Tuning a nanobody against a bacterial sporulation protein

The target, a bacterial sporulation protein or one domain of it: MNNCFTQTVSEICGLEATTLITGYKYSVYNGHAVVVEGHKGIAVYNDCNVCFSLKKGKLAVKGSSLSVRCLEKDFAVIVGNIASVAVDNG

The starting binder, a nanobody of 118 residues: QVKLEESGGGLVQAGGSLRLSCAASGRTSSISNMGWFRQTPGKERELVAAIPLSDGTPHYADSVKGRFTISRDNAKSTVYLQMNSLKPEDTAVYYCAAMEKYGGFDYWGPGTQVTVSS

A model of the two together, with the target as the first chain:
Amino acid sequence: MNNCFTQTVSEICGLEATTLITGYKYSVYNGHAVVVEGHKGIAVYNDCNVCFSLKKGKLAVKGSSLSVRCLEKDFAVIVGNIASVAVDNG
Amino acid sequence: QVKLEESGGGLVQAGGSLRLSCAASGRTSSISNMGWFRQTPGKERELVAAIPLSDGTPHYADSVKGRFTISRDNAKSTVYLQMNSLKPEDTAVYYCAAMEKYGGFDYWGPGTQVTVSS
């Protein structure tokens, strides 16, 4: 079996496979955690808003009692009560 | 445990510059990030800048990007905040903070007052 996930998303959503490999990704777990991969840095951080710069646009995590538990060059983990995750493609 | 001490705060005219320092002591080997937060009375504490100690790639709040620079001295477990083009709205108590691996920003200095007069 080849890389079915990447090829399927490319064909259905019109994204090239290299875009999926080199872009950003976020995962939300049970309303309590967000894992962000491929960000270009944290831009806002307070109890209710954690915002990351992307290659184009921004990723905003909003909620309450938010805390960044891991912060690296292109990886982050936010925990708390997650109300929304929104992408502004610029 | 980790102890943080800030220095370099004070009074400065708008358009001026200040440089804050934060020295970490104690069990610093587990620290993964250091940074600066600020708080004005009646408002919540907000991030100003942070720097991972592993690769040194800094992070800045949008409100200070281009004006403030965070840097570090690995040999002394010290971080600096160079604040240029200061505005009255930058007036706040500035706190140094440290994050351990797999933890949040749980270590805080006592804070240093920065006052920017117009």
């Amino acid at each position: 079996m080849n890389n079915c996930f990447t090829q399927t998303v490319s064909e259905i959503c019109g994204l090239e496979a290299t875009t999926l490999i080199t872009g950003y990704k976020y995962s939300v777990y049970n309303g309590h955690a967000v894992v962000v991969e491929g960000h270009k840095g944290i831009a806002v951080y307070n109890d209710c808003n954690v915002c990351f710069s992307l290659k184009k646009g921004k990723l905003a995590v909003k909620g309450s009692s938010l805390s960044v538990r891991c912060l690296e060059k292109d990886f982050a983990v936010i925990v708390g009560n997650i109300a929304s995750v929104a992408v502004d493609n610029g | 445990q980790v102890k943080l001490e800030e220095s370099g705060g004070g009074l400065v005219q708008a358009g001026g510059s200040l440089r804050l320092s934060c020295a970490a002591s104690g069990r610093t080997s587990s620290i993964s990030n250091m940074g600066w937060f600020r708080q004005t009375p009646g408002k919540e504490r907000e991030l100003v800048a942070a720097i991972p100690l592993s690769d040194g790639t800094p992070h800045y709040a949008d409100s200070v990007k281009g004006r403030f620079t965070i840097s570090r001295d690995n040999a002394k477990s010290t971080v600096y905040l160079q604040m240029n083009s200061l505005k009255p709205e930058d007036t706040a108590v500035y706190y140094c903070a440290a994050m351990e691996k797999y933890g949040g920003f749980d270590y805080w200095g006592p804070g240093t007052q920065v006052t920017v007069s117009s």

The site consists mostly of target strands and their adjoining loops. On one side, the binder's framework residues F37 and L47 pack against target Y45, joined by F105 from CDR3, while binder D62 forms a salt bridge with target K58. On the other, N33 in CDR1 hydrogen-bonds to the backbone of target L71, and M99 in CDR3 rests on target V68. H59 in CDR2 lies between, against target G41, I42 and L71. Numbering runs sequentially along each chain and follows no antibody scheme.

Nothing here is measured: every structure and every effect on binding is a prediction. Each candidate makes a change to the incumbent, the best design so far, and is compared with it.

Candidate 1. Y102->W enlarges a CDR3 aromatic residue that only grazes target R69. The change is predicted to strengthen binding, and this candidate becomes the incumbent. W102 forms a backbone-to-backbone hydrogen bond with R69 and packs on target C70 and V77. Elsewhere, binder M99 gains packing on R69, and binder K65 hydrogen-bonds to target S53. The larger indole ring probably reaches a nonpolar patch that tyrosine misses, settling the loop against the target.

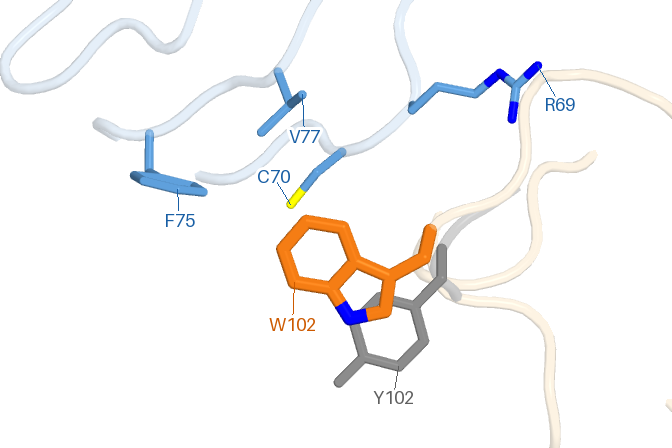
Y102->W beside target R69, C70, F75 and V77, with the old side chain in gray, the new one in orange and target residues in blue. Here and below, any dashes link polar atoms that lie close in one sampled model; the text counts only contacts that most of the models share.

Candidate 2. G104->Y puts a large ring on a CDR3 glycine that lightly brushes target S67, V68 and R69. Predicted binding weakens sharply, and W102 remains the only change kept. No reliable bound structure emerges, so there are no new contacts to inspect. The loop may need glycine's small size or its unusual backbone freedom here.

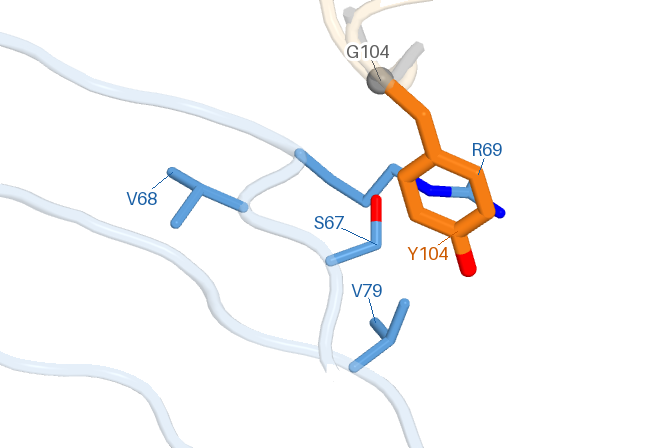
G104->Y laid onto the incumbent's pose, near target S67, V68, R69 and V79.

Candidate 3. M99->I alters the CDR3 methionine lying across target V68, R69 and C70. This is predicted to weaken binding greatly, and the change is dropped. The variant cannot be placed on the target with confidence. Both residues are nonpolar, but isoleucine is shorter and branches beside the backbone, so it may be unable to follow the surface as methionine does.

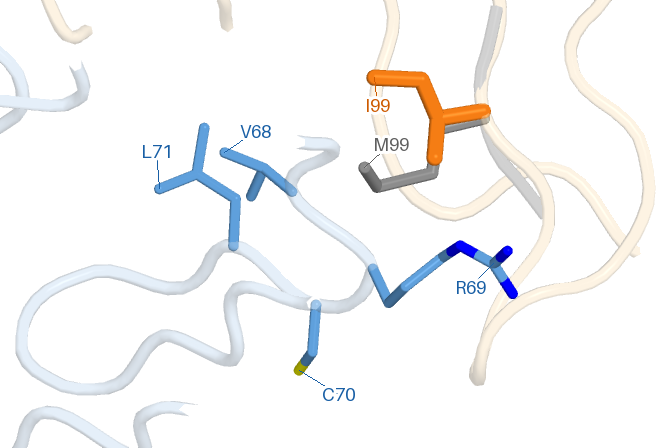
M99->I laid onto the incumbent's pose, near target V68, R69, C70 and L71.

Candidate 4. W102->V trades the tryptophan, which bonds to the backbone of target R69 and covers C70 and V77, for a small nonpolar residue. Binding is predicted to weaken, so tryptophan stays. V102 makes no consistent contact with the target. Nonpolar character alone appears insufficient without the reach of a large ring.

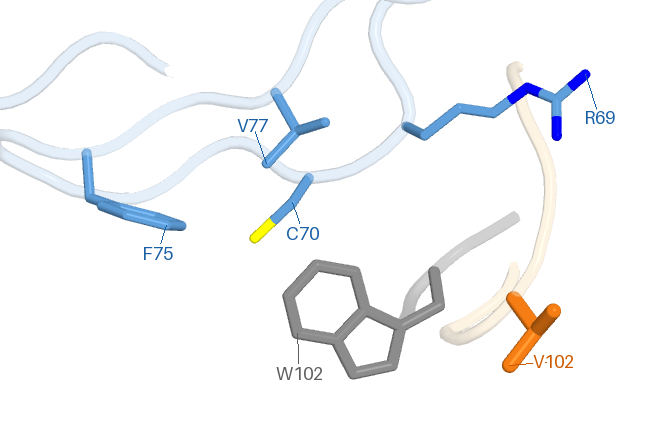
W102->V with target R69, C70, F75 and V77.

Candidate 5. F105->V shrinks the CDR3 residue that packs against target Y45. The prediction is for much weaker binding, and the incumbent stands. The position of the binder on the target becomes uncertain. F105 shares Y45 with binder F37 and L47, and valine probably leaves a gap in that cluster.

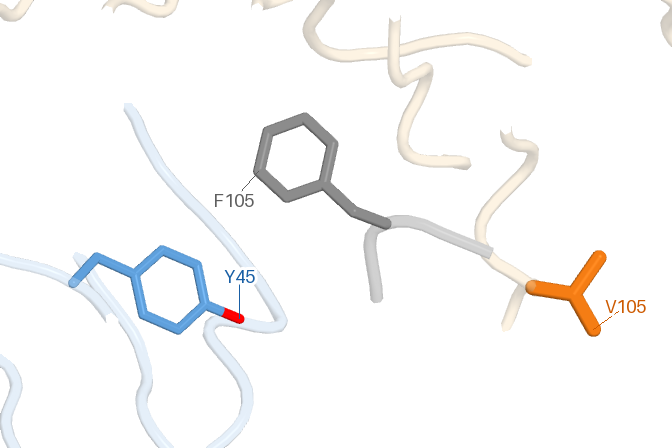
F105->V laid onto the incumbent's pose, next to target Y45.

Candidate 6. H59->F replaces a CDR2 histidine that hydrogen-bonds to the backbone of target I42 and packs on L71. The swap is predicted to weaken binding and is not kept. F59 still touches L71 and adds packing on target H39 and G41, but its ring has no polar atom for the hydrogen bond. The extra packing apparently does not make up for that.

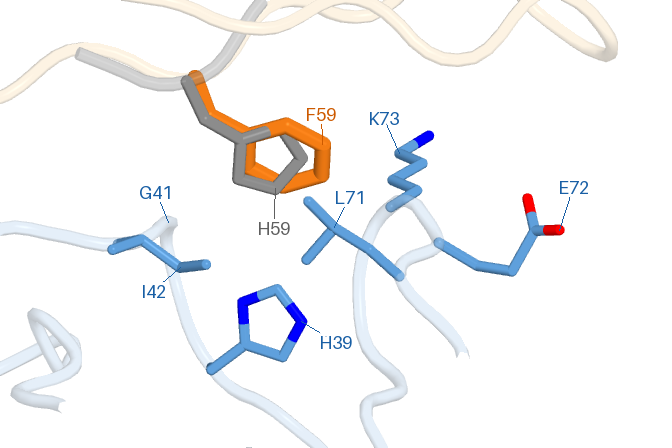
H59->F among target H39, G41, I42, L71, E72 and K73.

Candidate 7. F105->G removes the side chain that rests on target Y45. A steep fall in predicted binding follows, and phenylalanine is retained. As with valine, no trustworthy complex is obtained. Together, these substitutions suggest that a large ring is needed to fill the space beside Y45, and perhaps to support CDR3 itself.

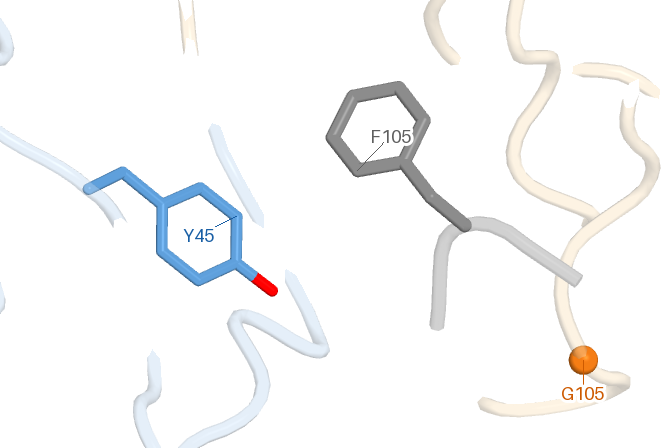
F105->G laid onto the incumbent's pose, next to target Y45.

Candidate 8. H59->L puts an aliphatic side chain where histidine meets target L71 and the I42 backbone. Predicted binding weakens, leaving the incumbent in place. Like phenylalanine, leucine packs on target H39, G41 and L71 without the hydrogen bond. Binder S54 gains a hydrogen bond to target E72, but binder D55 comes close to that same negative charge, and binder K65 lets go of target S53. A purely nonpolar residue again seems an incomplete substitute.

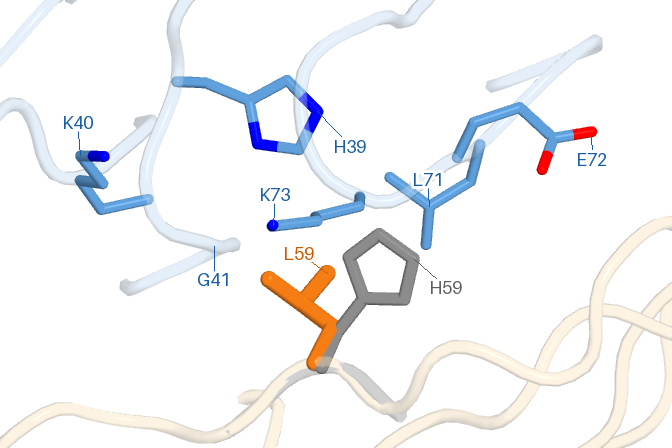
H59->L among target H39, K40, G41, L71, E72 and K73, with the incumbent laid onto the new pose.

Candidate 9. E100->S removes a negative charge from a CDR3 position that has only marginal contact with target R69. It is predicted to weaken binding, so glutamate stays. S100 has no lasting target contact, and binder W102 loses its backbone pairing with R69 and its packing on C70. Binder S54 and D55 approach target E72 as in the previous candidate. E100 may act indirectly, by holding the loop in shape or by offsetting the positive charge of R69.

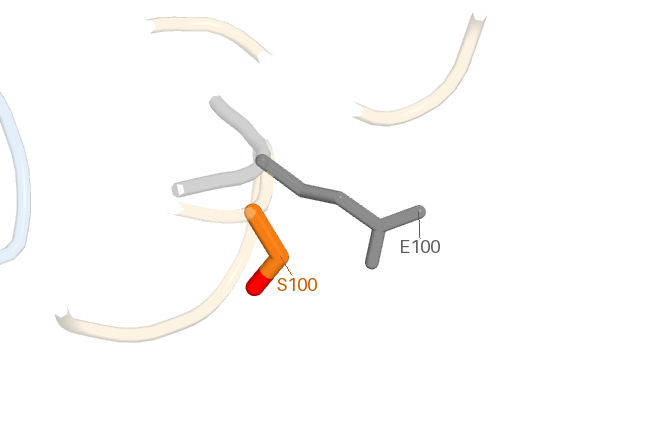
E100->S, with no target residue near enough to be drawn.

Candidate 10. G103->S adds a small polar side chain to a CDR3 glycine that skims target V68 and R69. Binding is predicted to strengthen, and the new incumbent carries both W102 and S103. The serine hardly touches R69, and binder M99 loses its packing on V68, so these contacts do not explain the gain. One possibility is that serine steadies the loop beside W102.

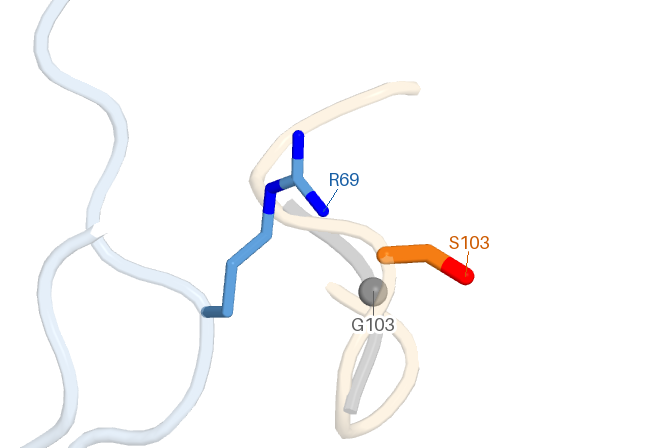
G103->S beside target R69.

Candidate 11. H59->N swaps the histidine, now packed on target I42 and L71 and bonded to the I42 backbone, for a smaller polar residue. The candidate is set aside because it is predicted to weaken binding. N59 keeps the hydrogen bond but loses the packing. Binder M99 regains target V68, while binder P52 leaves target E72 and binder D55 loses a hydrogen bond to the backbone of target K73. Histidine probably outdoes all three replacements because it offers a ring and a polar group together.

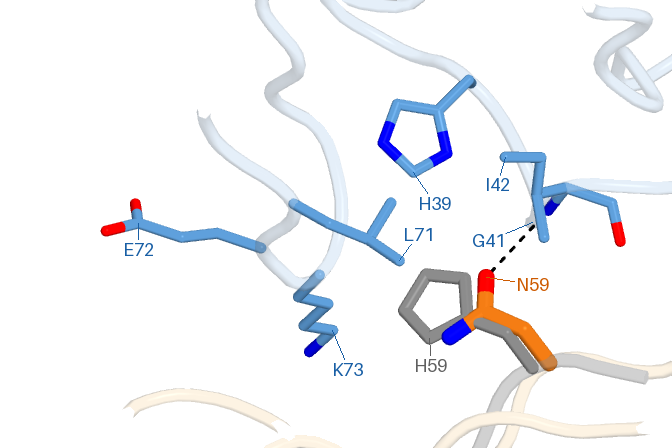
H59->N among target H39, G41, I42, L71, E72 and K73.

Candidate 12. T57->W greatly enlarges a CDR2 residue that packs on target K73. Weaker binding is predicted, and threonine is kept. W57 still lies on K73 but finds no new partner, while the P52 contact with target E72 and the D55 bond to the K73 backbone both disappear. The bulky ring may push the rest of CDR2 off this target loop.

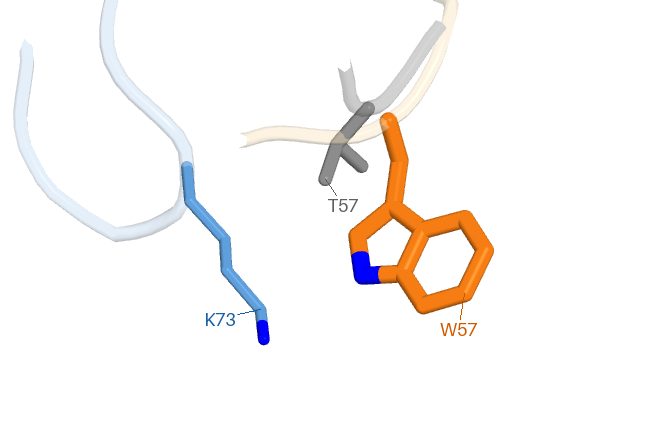
T57->W beside target K73.

Candidate 13. M99->K brings a positive charge to the position that packs on target R69 and C70. The change is predicted to weaken binding severely and is discarded. K99 packs on R69 and hydrogen-bonds to its backbone, but no longer covers C70. Binder D55 loses its bond to target K73, and a hydrogen bond between the W102 backbone and the R69 side chain also goes. Taken with isoleucine, this suggests a need for a side chain that is both unbranched and uncharged.

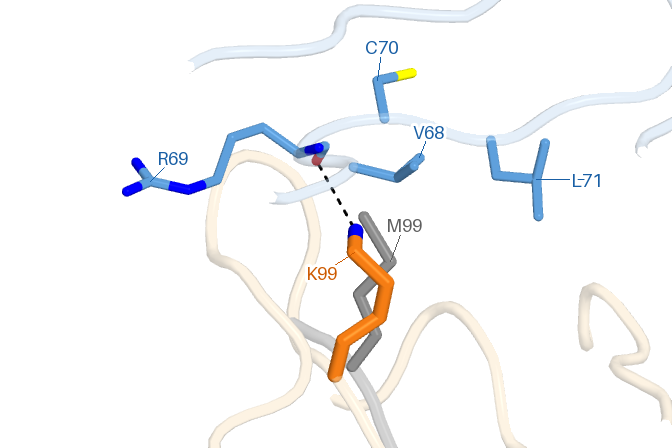
M99->K with target V68, R69, C70 and L71.

Candidate 14. S103->Y places a large ring where serine only brushes target R69. Predicted binding is essentially unchanged, so the incumbent keeps serine. Y103 makes just glancing contact with target V68 and R69, and the W102 backbone loses its bond to the R69 side chain. The position seems to have room for bulk but little to gain from it.

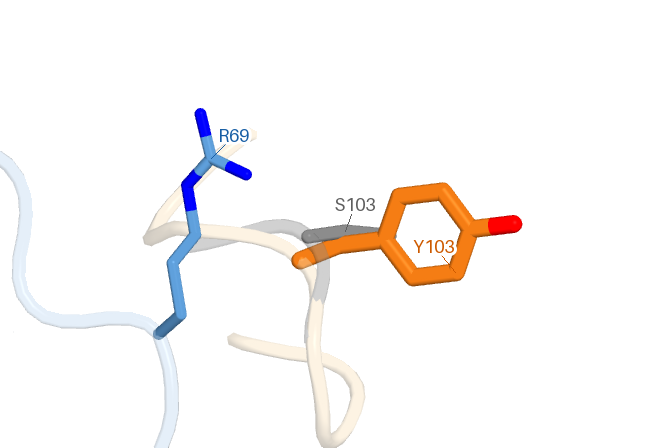
S103->Y beside target R69.

Candidate 15. W102->N puts a small amide in place of the tryptophan that hydrogen-bonds to target R69 and packs on C70 and V77. This is predicted to weaken binding by a wide margin, and tryptophan stays. N102 preserves the backbone pairing with R69 but none of the packing. Binder M99 shifts from R69 to V68, P52 leaves target E72, and E44 loses a hydrogen bond to the backbone of target D47. Binder K65 also nears the like charge of target K58. Backbone pairing without the ring appears too little to anchor the loop.

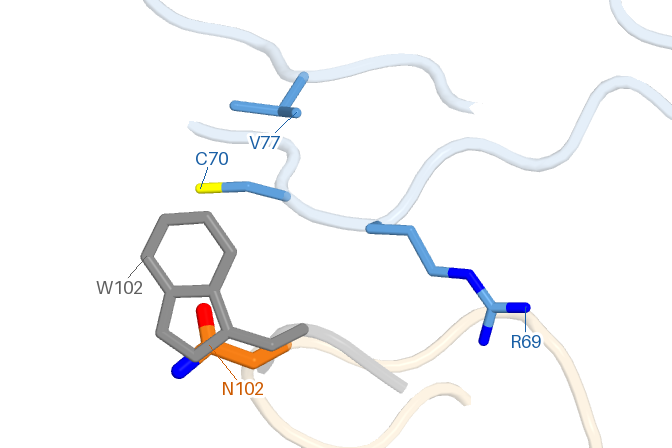
W102->N with target R69, C70 and V77.

Candidate 16. G104->E introduces an acidic side chain at the glycine skirting target S67, V68 and R69. Binding is predicted to weaken markedly, and the change is rejected. E104 does hydrogen-bond to S67, but binder E44 loses its bond to target D47, and the W102 backbone loses its bond to the R69 side chain. Making room for glutamate probably disturbs more than the new contact repays.

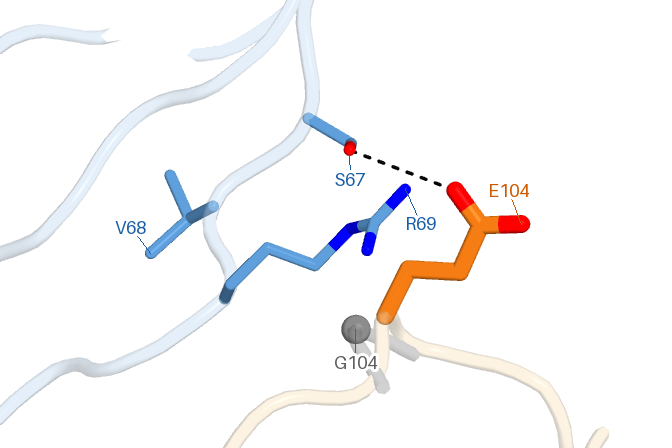
G104->E with target S67, V68 and R69.

Candidate 17. G104->S makes a much smaller addition beside target S67, V68 and R69, which glycine touches only lightly. Predicted binding is far weaker, so glycine remains. S104 grazes the same residues, and the E44 and W102 bonds are lost just as with glutamate. The very substitution favored at position 103 is costly one residue along, suggesting that position 104 needs a tight fit or a backbone shape that only glycine readily allows.

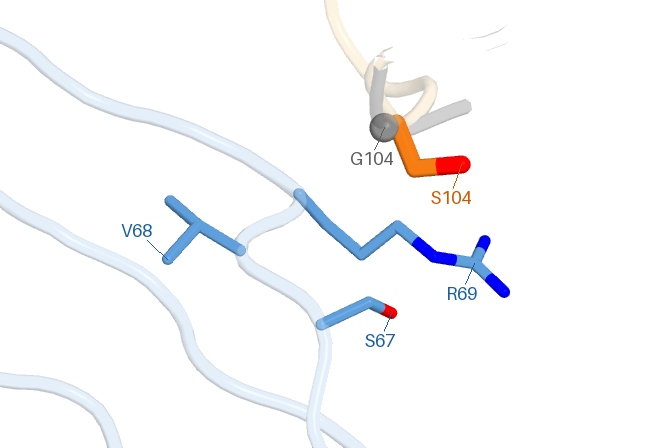
G104->S with target S67, V68 and R69.

Candidate 18. G104->L offers a nonpolar side chain where glycine passes close to target S67, V68 and R69. It is predicted to weaken binding heavily, and the incumbent holds. No dependable binding arrangement is found. Aromatic, acidic, small polar and aliphatic replacements all fare poorly, so the likely problem is having a side chain here at all.

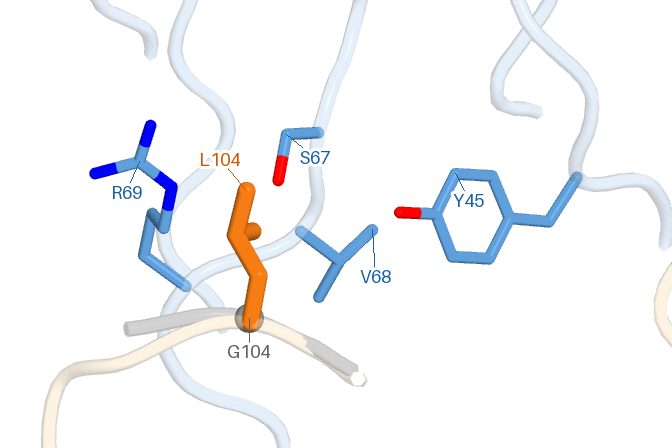
G104->L laid onto the incumbent's pose, near target Y45, S67, V68 and R69.

Candidate 19. P52->L replaces a CDR2 proline that packs on target E72. The change is predicted to strengthen binding and joins the incumbent. L52 also packs on E72, while hydrogen bonds from binder D55 to target K73, H59 to target I42, and the W102 backbone to the R69 side chain are lost. The contacts do not account for the improvement, though leucine may let CDR2 settle more comfortably than rigid proline does.

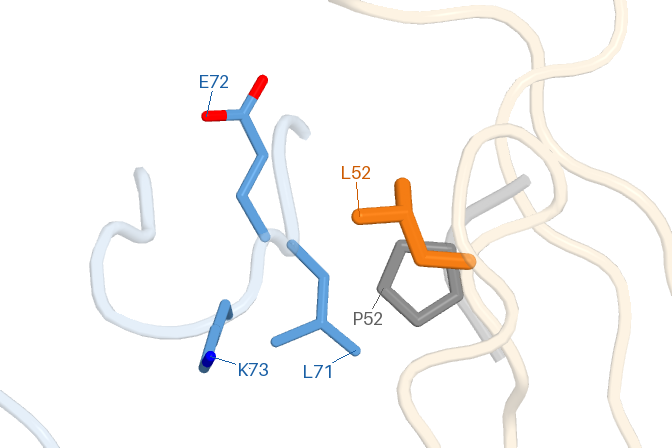
P52->L with target L71, E72 and K73.

The best design overall is candidate 19, which carries P52->L/Y102->W/G103->S. It has a confidently modelled interface and is predicted to bind much more strongly than the starting nanobody.

Its sequence: QVKLEESGGGLVQAGGSLRLSCAASGRTSSISNMGWFRQTPGKERELVAAILLSDGTPHYADSVKGRFTISRDNAKSTVYLQMNSLKPEDTAVYYCAAMEKWSGFDYWGPGTQVTVSS

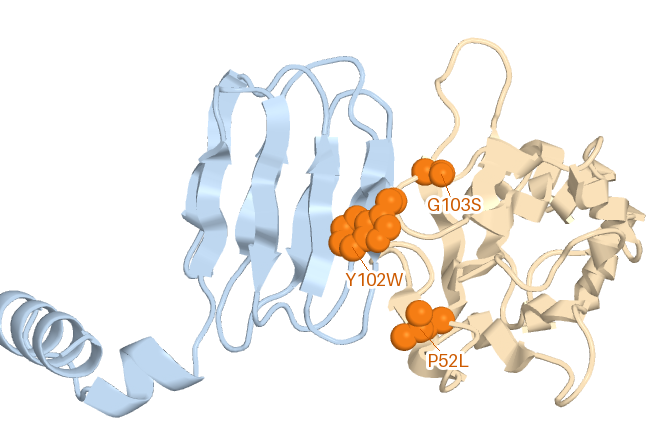
The final complex, with the target in pale blue, the binder in pale orange and the side chains that differ from the start as orange spheres.

So what does this target want from a binder? The predictions favor nonpolar packing in two areas, each supported by backbone pairing. Around target Y45, they favor the ring of F105 alongside framework F37 and L47, with L47 and D62 bonding to the backbones of target Y45 and A43. Around target R69, C70 and V77, they favor the broad ring of W102 and the flexible, uncharged chain of M99.

The neighboring CDR3 positions appear to matter through loop shape: glycine at 104, glutamate over serine at 100, and serine over glycine at 103, where tyrosine does about as well. In CDR2, the preferred residues are leucine at 52 against target E72, a compact threonine at 57 against K73, and histidine at 59 against I42 and L71, although its hydrogen bond is absent from the final model. That model also has salt bridges from binder D62 to target K58 and from binder K101 to target E72, and a hydrogen bond from binder N33 to the L71 backbone, none of them tested by a change.

The predictions argue against any side chain at 104, small residues at 102 or 105, isoleucine or lysine at 99, tryptophan at 57, and replacements at 59 that supply only packing or only a hydrogen bond.